Minibinder mutants against an Acidocella thioesterase superfamily protein

The starting design was a 79-residue minibinder, modelled with its third strand paired along an exposed strand of the target, a thioesterase superfamily protein from Acidocella. All structures and binding outcomes here were computed, with no experiments behind them.

Target sequence: MQLSDFPLKSHDKIRYSDVDRQGHVNNAVFVTYLETARTDLLEQIVPGFWDSAYGIVAARLELDYRAELFWPGIVETGTALASIGRTSMVIEQAMFQEGRLVAQAKTVLVLIDAKTHKPVPVPDDLRAKLMAFVRPSA

Starting binder sequence: DDDDDDELEFFYGDFRVRLYVTFPPNSPPGGFILALEVEPLDPDVDADEYRAAWAIGVALMALFAKEFPRELQREAEAQ

Here is the predicted structure of the unmutated complex.
């Protein structure tokens, strides 16, 4: 698994405040890096999504911690869709530092109506846009 | 709960929040999986309450990621 396997790539500069006394990035901060990347993905796929008739809630996160992330430096995150369901989508992400895989994540997002706040089917036009970012099954 | 040595479960309003940790045999040394689930118990949930439940779950996940896997890892290695 490599960063180049992902259709969307992002990065974050690791902050001094994100580390423990041993120079390792606090595992808790990984969630924040992943969320930033997902938010960026949706805005890139659908410019103006966050002002639309839709919203997103997260229902599940699986975070596979595989190696330590070190300060100073950057973390690079690959983001893709794994699947698109009726009202949901599964996002796959991987975090890298200097080519080394540090974490993998799978997140279930549910599309909601921004006014009623209830789950809604993914509309055909949104589904078509999201399909460009589906990574083939690995 | 009777099946949850590695699980925390609580309720926030109309949401069940579950946090799991597992140590898959094919993980690298020091590797683990944390999983967070937030399940509405009422189909008429408010997304803002959903997001609040999620945020609370993420905060607990952060505490577990900092402390819990080191302790379980030491116990597993001491067997």
């Amino acid at each position: 698994m490599q960063l180049s396997d992902f259709p969307l790539k992002s990065h974050d500069k690791i902050r001094y405040s994100d580390v423990d006394r041993q120079g390792h990035v606090n595992n808790a901060v990984f969630v924040t890096y992943l969320e930033t990347a997902r938010t960026d993905l949706l805005e890139q796929i659908v410019p103006g999504f966050w002002d639309s008739a839709y919203g997103i809630v997260a229902a599940r996160l699986e975070l596979d911690y595989r190696a330590e992330l070190f300060w100073p430096g950057i973390v690079e995150t690959g983001t893709a869709l794994a699947s698109i369901g009726r009202t949901s989508m599964v996002i796959e992400q991987a975090m890298f530092q200097e080519g080394r895989l540090v974490a993998q994540a799978k997140t279930v997002l549910v599309l909601i109506d921004a006014k009623t706040h209830k789950p809604v089917p993914v509309p055909d036009d949104l589904r078509a846009k999201l399909m460009a970012f589906v990574r083939p099954s690995a | 709960d009777d099946d949850d040595d590695d699980e925390l479960e609580f309720f926030y309003g109309d949401f069940r929040v579950r946090l799991y940790v597992t140590f898959p045999p094919n993980s690298p040394p020091g590797g683990f999986i944390l999983a967070l689930e937030v399940e509405p118990l009422d189909p008429d949930v408010d997304a803002d309450e959903y997001r609040a439940a999620w945020a609370i779950g993420v905060a607990l996940m952060a505490l577990f990621a900092k402390e819990f896997p080191r302790e379980l890892q030491r116990e597993a290695e001491a067997q």

Binder Phe32, Leu34, Leu36 and Val38 made backbone hydrogen bonds to target Tyr65, Leu63, Leu61 and Ala59, respectively, and binder Glu37 formed a salt bridge with target Arg60. The binder's second helix lay alongside, running from target His117 past Val57 to Val31 and Ala28. Each mutant was compared with the parent sequence, meaning the best binder up to that point.

1. Phe32Gln + Leu36Ile was expected to weaken binding. Both third-strand positions kept their backbone pairing, and Ile36 added contact with target Leu61. Gln32, however, gave up the ring's packing against target Tyr65, a plausible cost of replacing an aromatic side chain with a polar one.

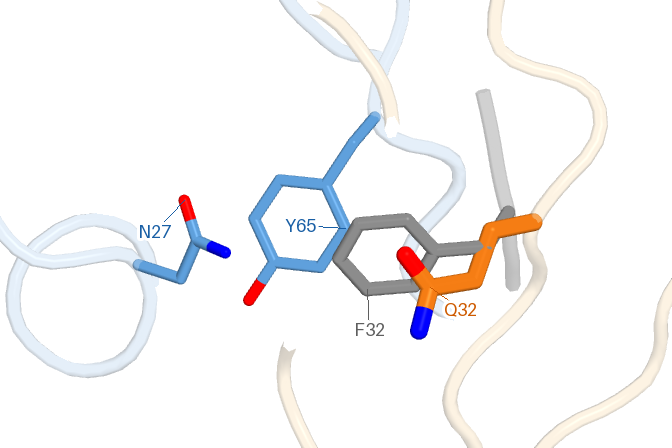
Phe32Gln beside target Asn27 and Tyr65, with the old side chain in gray, the new one in orange and target residues in blue. Dashes in these pictures mark polar contacts in a single prediction; some don't hold up in repeat predictions, and the text doesn't count them.

2. One would expect Ile33His + Leu36Phe + Arg51Trp to bind much more weakly than the parent. His33 added a hydrogen bond to target Asp64, and Phe36 stayed paired with target Leu61. On the second helix, Trp51 rested against target Ile56 and Val57 but lost arginine's hydrogen bond to the Ile56 backbone. These modest changes did not explain so large a drop.

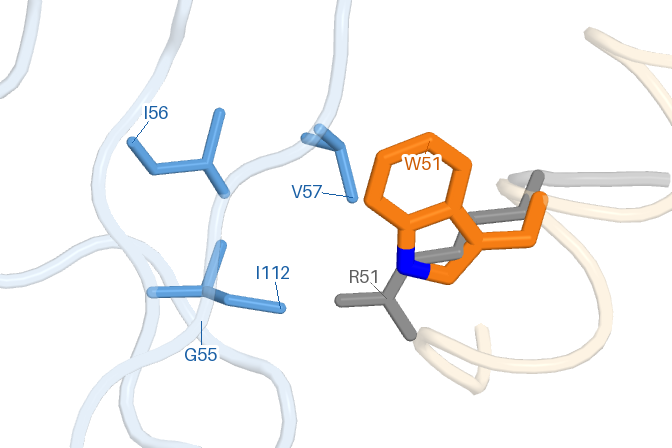
Arg51Trp with target Gly55, Ile56, Val57 and Ile112.

3. Ala47Leu + Val58Asp, both in the second helix, was expected to lower affinity sharply. Leu47 still touched target His117, but the position's backbone hydrogen bond to it was gone. Asp58 scarcely reached target Val31, which valine had packed against. A carboxylate facing this hydrophobic patch was a likely liability.

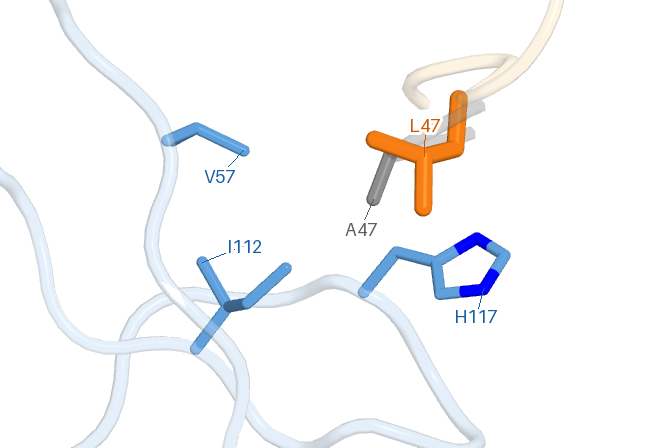
Ala47Leu with target Val57, Ile112 and His117.

4. Put simply, Leu36Asp + Ala47Thr was predicted to make the binder stick far less tightly. No reliable pose emerged, so the new contacts were unknown. Aspartate is a poor strand former and may have disturbed the pairing of binder position 36 with target Leu61.

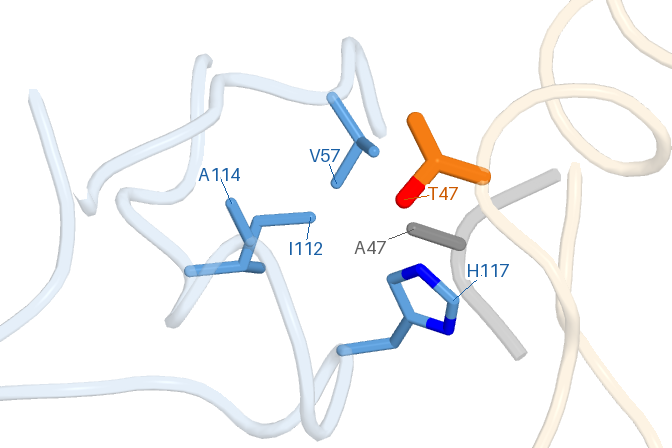
Ala47Thr with target Val57, Ile112, Ala114 and His117.

5. The sequence containing Arg51Gln + Ala65Leu + Arg70Phe bound more loosely in the prediction. Phe70, on the third helix, made new contact with target Tyr65 through Glu68. However, Gln51 let go of target Ile56 and Val57, Leu65 lost a backbone hydrogen bond to target Asn27, and binder Phe32 came unpaired. The added packing apparently did not offset these losses.

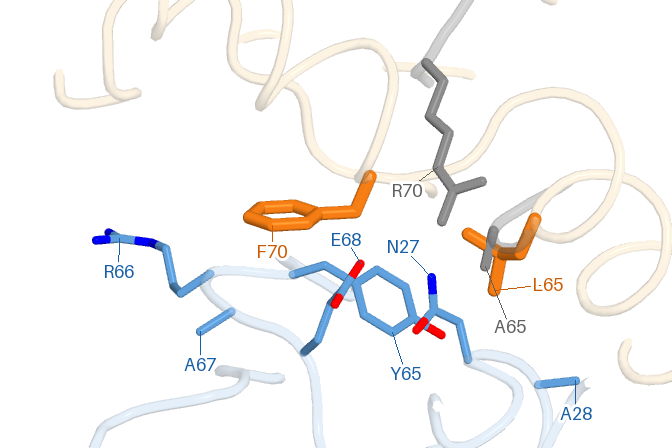
Arg70Phe and Ala65Leu near target Asn27, Ala28 and Tyr65 through Glu68, with the old binder laid onto the new pose.

6. For Val45Thr + Ala47Lys, the computed effect on binding was strongly unfavorable. Loop position 45 only grazed target His117 before and after. Lys47 touched that histidine without alanine's backbone hydrogen bond, and binder Arg51 lost its hold on target Ile56 and Val57. A charged side chain may have been ill suited to the nonpolar surface near target Val57.

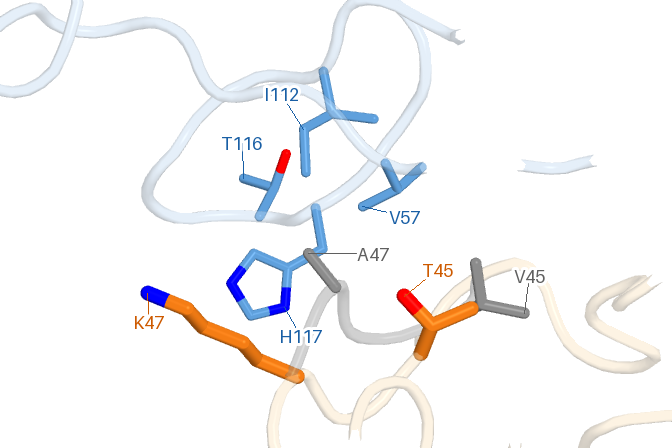
Ala47Lys and Val45Thr with target Val57, Ile112, Thr116 and His117.

7. Asn26Asp + Phe32Tyr + Asp46Glu was expected to leave binding about as it was, and was not kept. Tyr32 preserved both pairing and ring packing with target Tyr65. In the loops, Glu46 retained the hydrogen bond to target His117 and added packing, while position 26 stayed at the fringe of target Arg66.

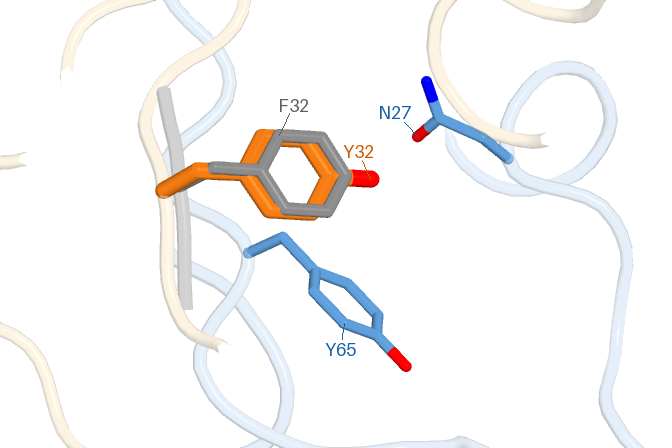
Phe32Tyr with target Asn27 and Tyr65.

8. One would expect Ile33Ala + Ala47Met to bind more tightly than the parent. Ala33 still touched target Asp64, while Met47 reached target Val57 as well as His117, plausibly because its flexible, nonpolar chain fitted between them. The backbone hydrogen bond to His117 passed from binder position 47 to Val45. Binder Thr22 and Ser27 gained hydrogen bonds to target Glu62 and Asp64, although binder Phe32 left target Tyr65. Neither mutation was tested alone, and both were carried into the new parent sequence.

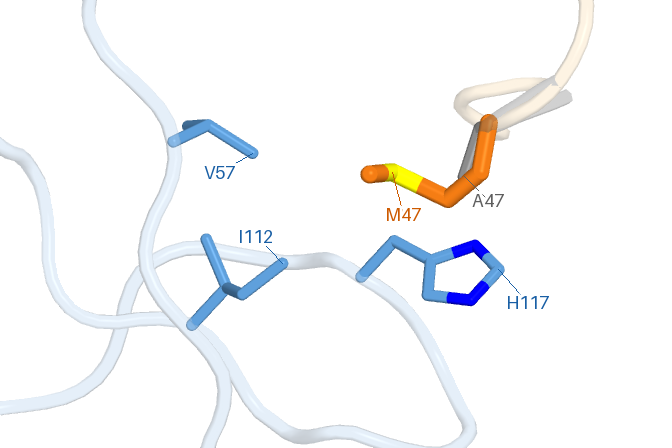
Ala47Met with target Val57, Ile112 and His117, the old binder laid onto the new pose.

9. Pro28Phe + Val45Ser + Val58Trp was expected to lower affinity greatly, and the complex could not be modelled with confidence. In the parent, Pro28 had touched target Arg66, Val45 target His117, and Val58 target Ala28 and Val31. Tryptophan may have been too bulky for that last site, though any of the mutations could have contributed.

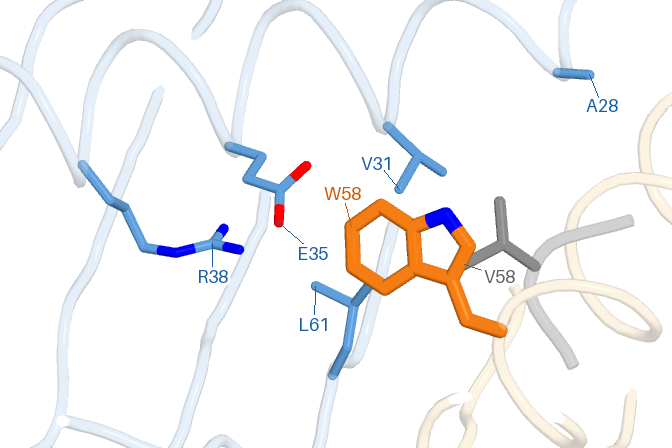
Val58Trp with target Ala28, Val31, Glu35, Arg38 and Leu61.

10. Thr22Lys + Pro24Lys made the modelled binder stick much less tightly. Lys24, in a loop that had hardly touched the target, formed a salt bridge with target Asp64. On the second strand, Lys22 lost threonine's hydrogen bond to target Glu62 and brought a positive charge close to target Arg60, which may have outweighed the new bridge.

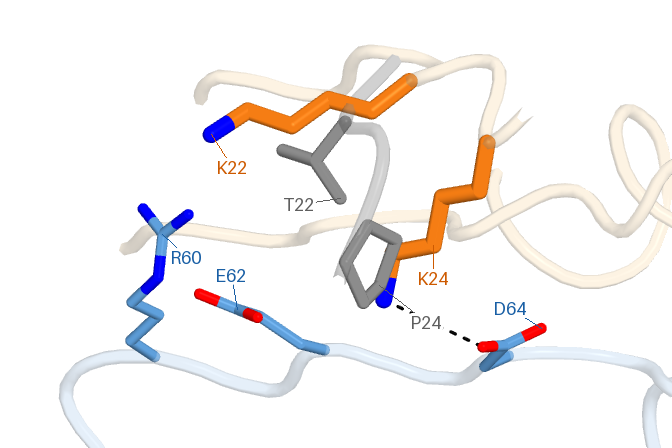
Thr22Lys and Pro24Lys with target Arg60, Glu62 and Asp64.

11. The sequence containing Leu34Phe + Ala35Asn + Val38Ile bound with roughly unchanged predicted tightness and was not adopted. Along the third strand, Phe34 added packing on target Tyr65, Asn35 hydrogen-bonded to target Arg60, and Ile38 packed against target Ala59. Binder Glu37 lost its salt bridge to Arg60, perhaps cancelling those gains.

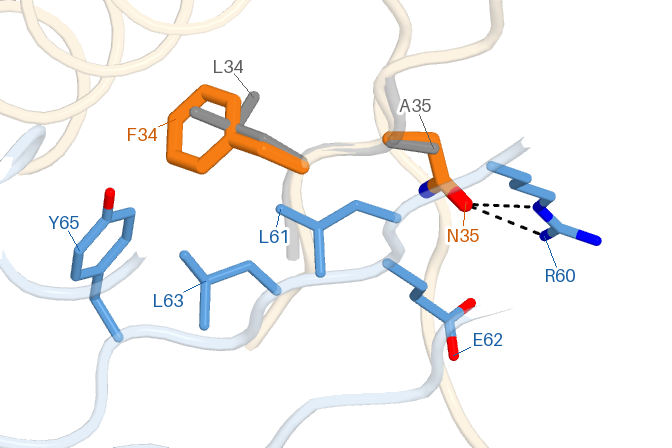
Leu34Phe and Ala35Asn with target Arg60, Leu61, Glu62, Leu63 and Tyr65.

12. For Leu34Lys + Tyr50Lys + Arg74Lys, the predicted effect on binding was very unfavorable. Lys34 stayed paired with target Leu63 and touched Tyr65, Lys50 kept tyrosine's contacts with target Val57 and Ala58, and Lys74 lost only a glancing contact with target Arg66. Placing charges against largely nonpolar surfaces was a likely cost, and binder backbone hydrogen bonds to target His117 and Asn27 also disappeared.

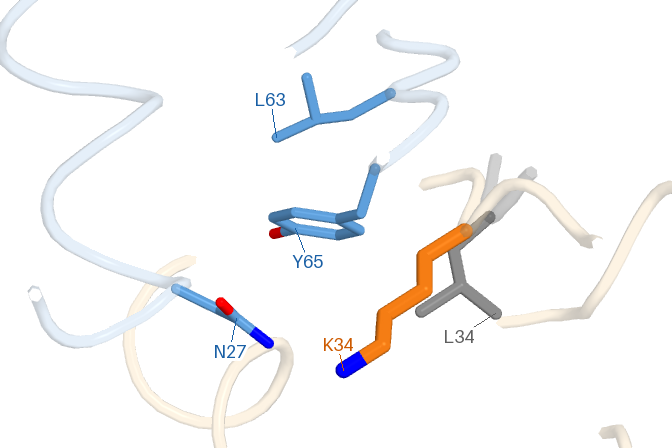
Leu34Lys with target Asn27, Leu63 and Tyr65.

13. Thr22Lys + Ser27Asn was expected to weaken binding greatly. The mutations removed the hydrogen bonds from binder Thr22 to target Glu62 and from binder Ser27 to target Asp64. Lys22 found no stable partner this time, so repulsion from target Arg60 could not be the whole explanation for both Thr22Lys mutants. The lost bond to Glu62 was common to them.

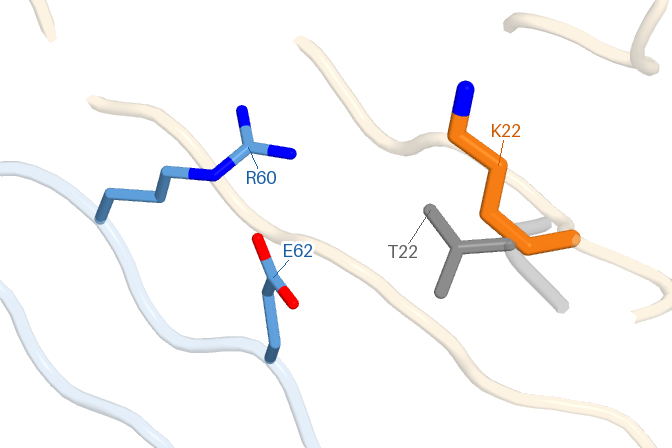
Thr22Lys with target Arg60 and Glu62.

14. One would expect Leu34Met + Pro43Arg + Arg70Lys to bind more weakly than the parent. Met34 added packing on target Tyr65, and loop position 43 remained marginal to target Lys118. Arg70 had contacted target Asn27 and Tyr65 and formed a salt bridge with Glu68. Lys70 kept none of this, suggesting that charge alone could not replace arginine's reach and hydrogen bonding.

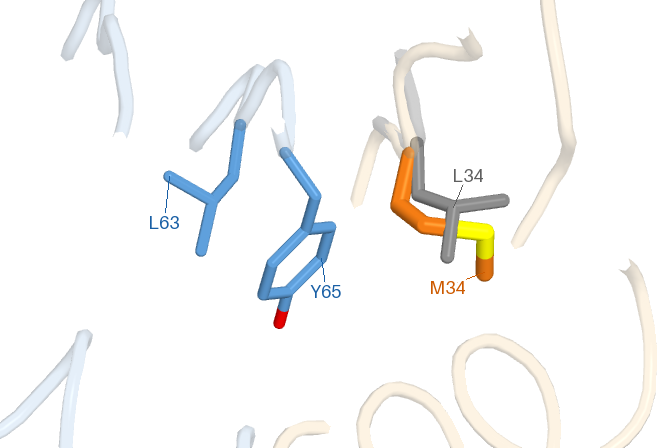
Leu34Met with target Leu63 and Tyr65.

15. Leu34Phe + Val58Met + Glu75Asp was expected to lower affinity. Phe34 again packed on target Tyr65, and position 75 stayed clear of the target. Met58 kept contact with target Val31 but lost Ala28. Since Leu34Phe had also appeared in a neutral mutant, a poorer fit at position 58 was a reasonable but unproven cause.

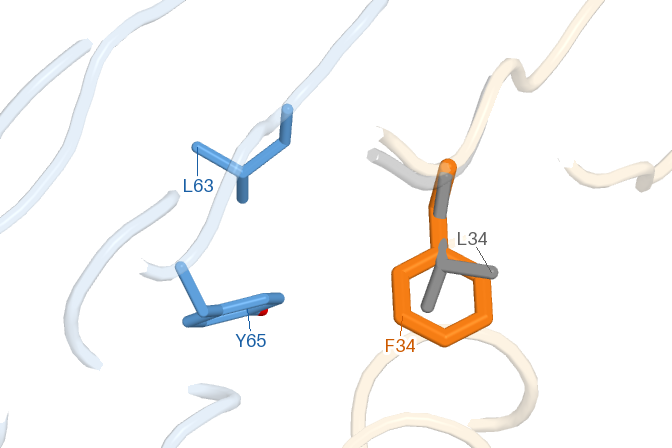
Leu34Phe with target Leu63 and Tyr65.

16. Put simply, Ala35Val + Pro43Asp + Ala65Arg was predicted to make the binder stick more tightly. Val35, a good strand former, packed against target Arg60 and Glu62, which alanine had only brushed. Asp43 barely reached target Lys118, and Arg65 traded packing on target Tyr65 for glancing contacts with Asp20 and Asn27. Binder Phe32 and Leu34 settled against Tyr65, while binder Thr22 and Ser27 lost their hydrogen bonds. Better strand packing may have explained the gain, but no mutation was isolated; all three entered the parent sequence.

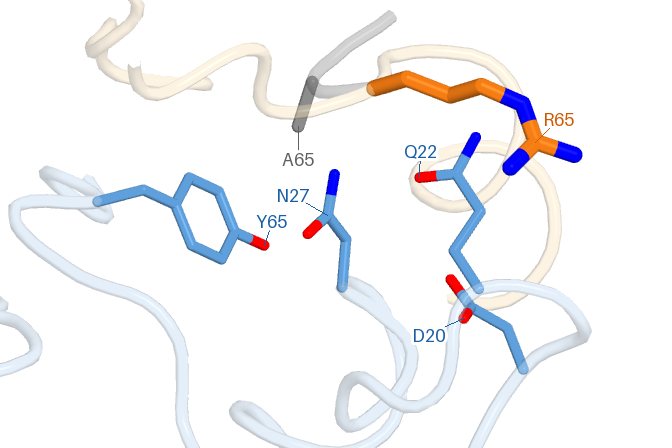
Ala65Arg with target Asp20, Gln22, Asn27 and Tyr65.

17. The sequence containing Ala33Phe + Leu34Ile + Tyr50Gln bound more loosely in the prediction. Phe33 touched target Leu63 as well as Asp64, and Gln50 kept tyrosine's contacts. Ile34 lost the packing on target Tyr65, and binder Tyr20 and Val35 let go of target Arg60, suggesting a less snug strand interface.

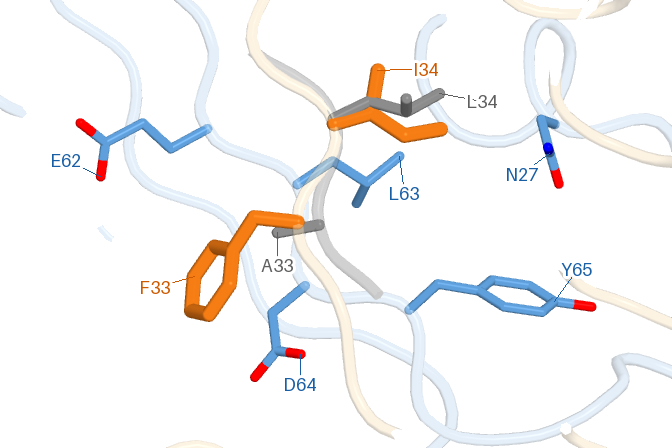
Leu34Ile and Ala33Phe with target Asn27, Glu62, Leu63, Asp64 and Tyr65.

The best design was mutant 16, carrying Ile33Ala + Ala35Val + Pro43Asp + Ala47Met + Ala65Arg. It had a confidently modelled interface and was predicted to bind far better than the starting design.

Final binder sequence: DDDDDDELEFFYGDFRVRLYVTFPPNSPPGGFALVLEVEPLDDDVDMDEYRAAWAIGVALMALFRKEFPRELQREAEAQ

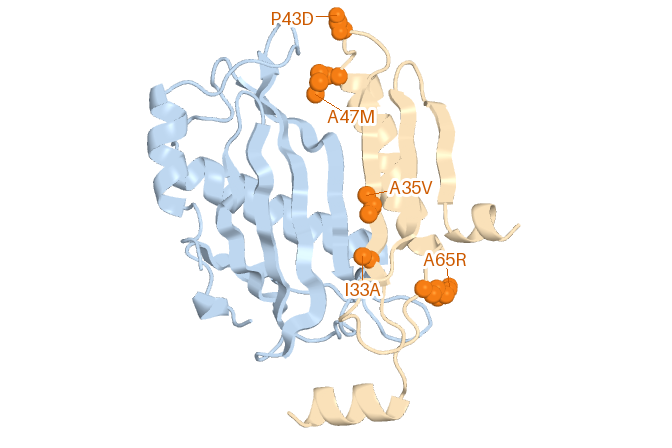
The final complex, with the target in pale blue, the binder in pale orange and side chains differing from the start as orange spheres.

Overall, the predictions favored a binder strand paired with target Ala59 through Tyr65 by way of positions 32, 34, 36 and 38. The preferred side chains were an aromatic ring at 32 and leucine at 34 (phenylalanine was tolerated once) against target Tyr65, alanine at 33, leucine at 36, and Val35 and Glu37 against target Arg60. On the helix, they favored methionine at 47 against target Val57, Ile112 and His117, and compact, nonpolar valine at 58 against target Ala28 and Val31, with Tyr50, Trp54 and Met61 completing that face. In the final model, binder Lys66 and Phe68 also held the target loop around Glu68.

Because mutations always came in groups, the cautions remained inferences. The predictions disfavored charges at binder positions 34, 36, 47, 50 and 58, larger side chains at 58, lysine at 22, and replacement of Arg51 or Arg70. Added contacts often brought no predicted benefit when existing ones were lost.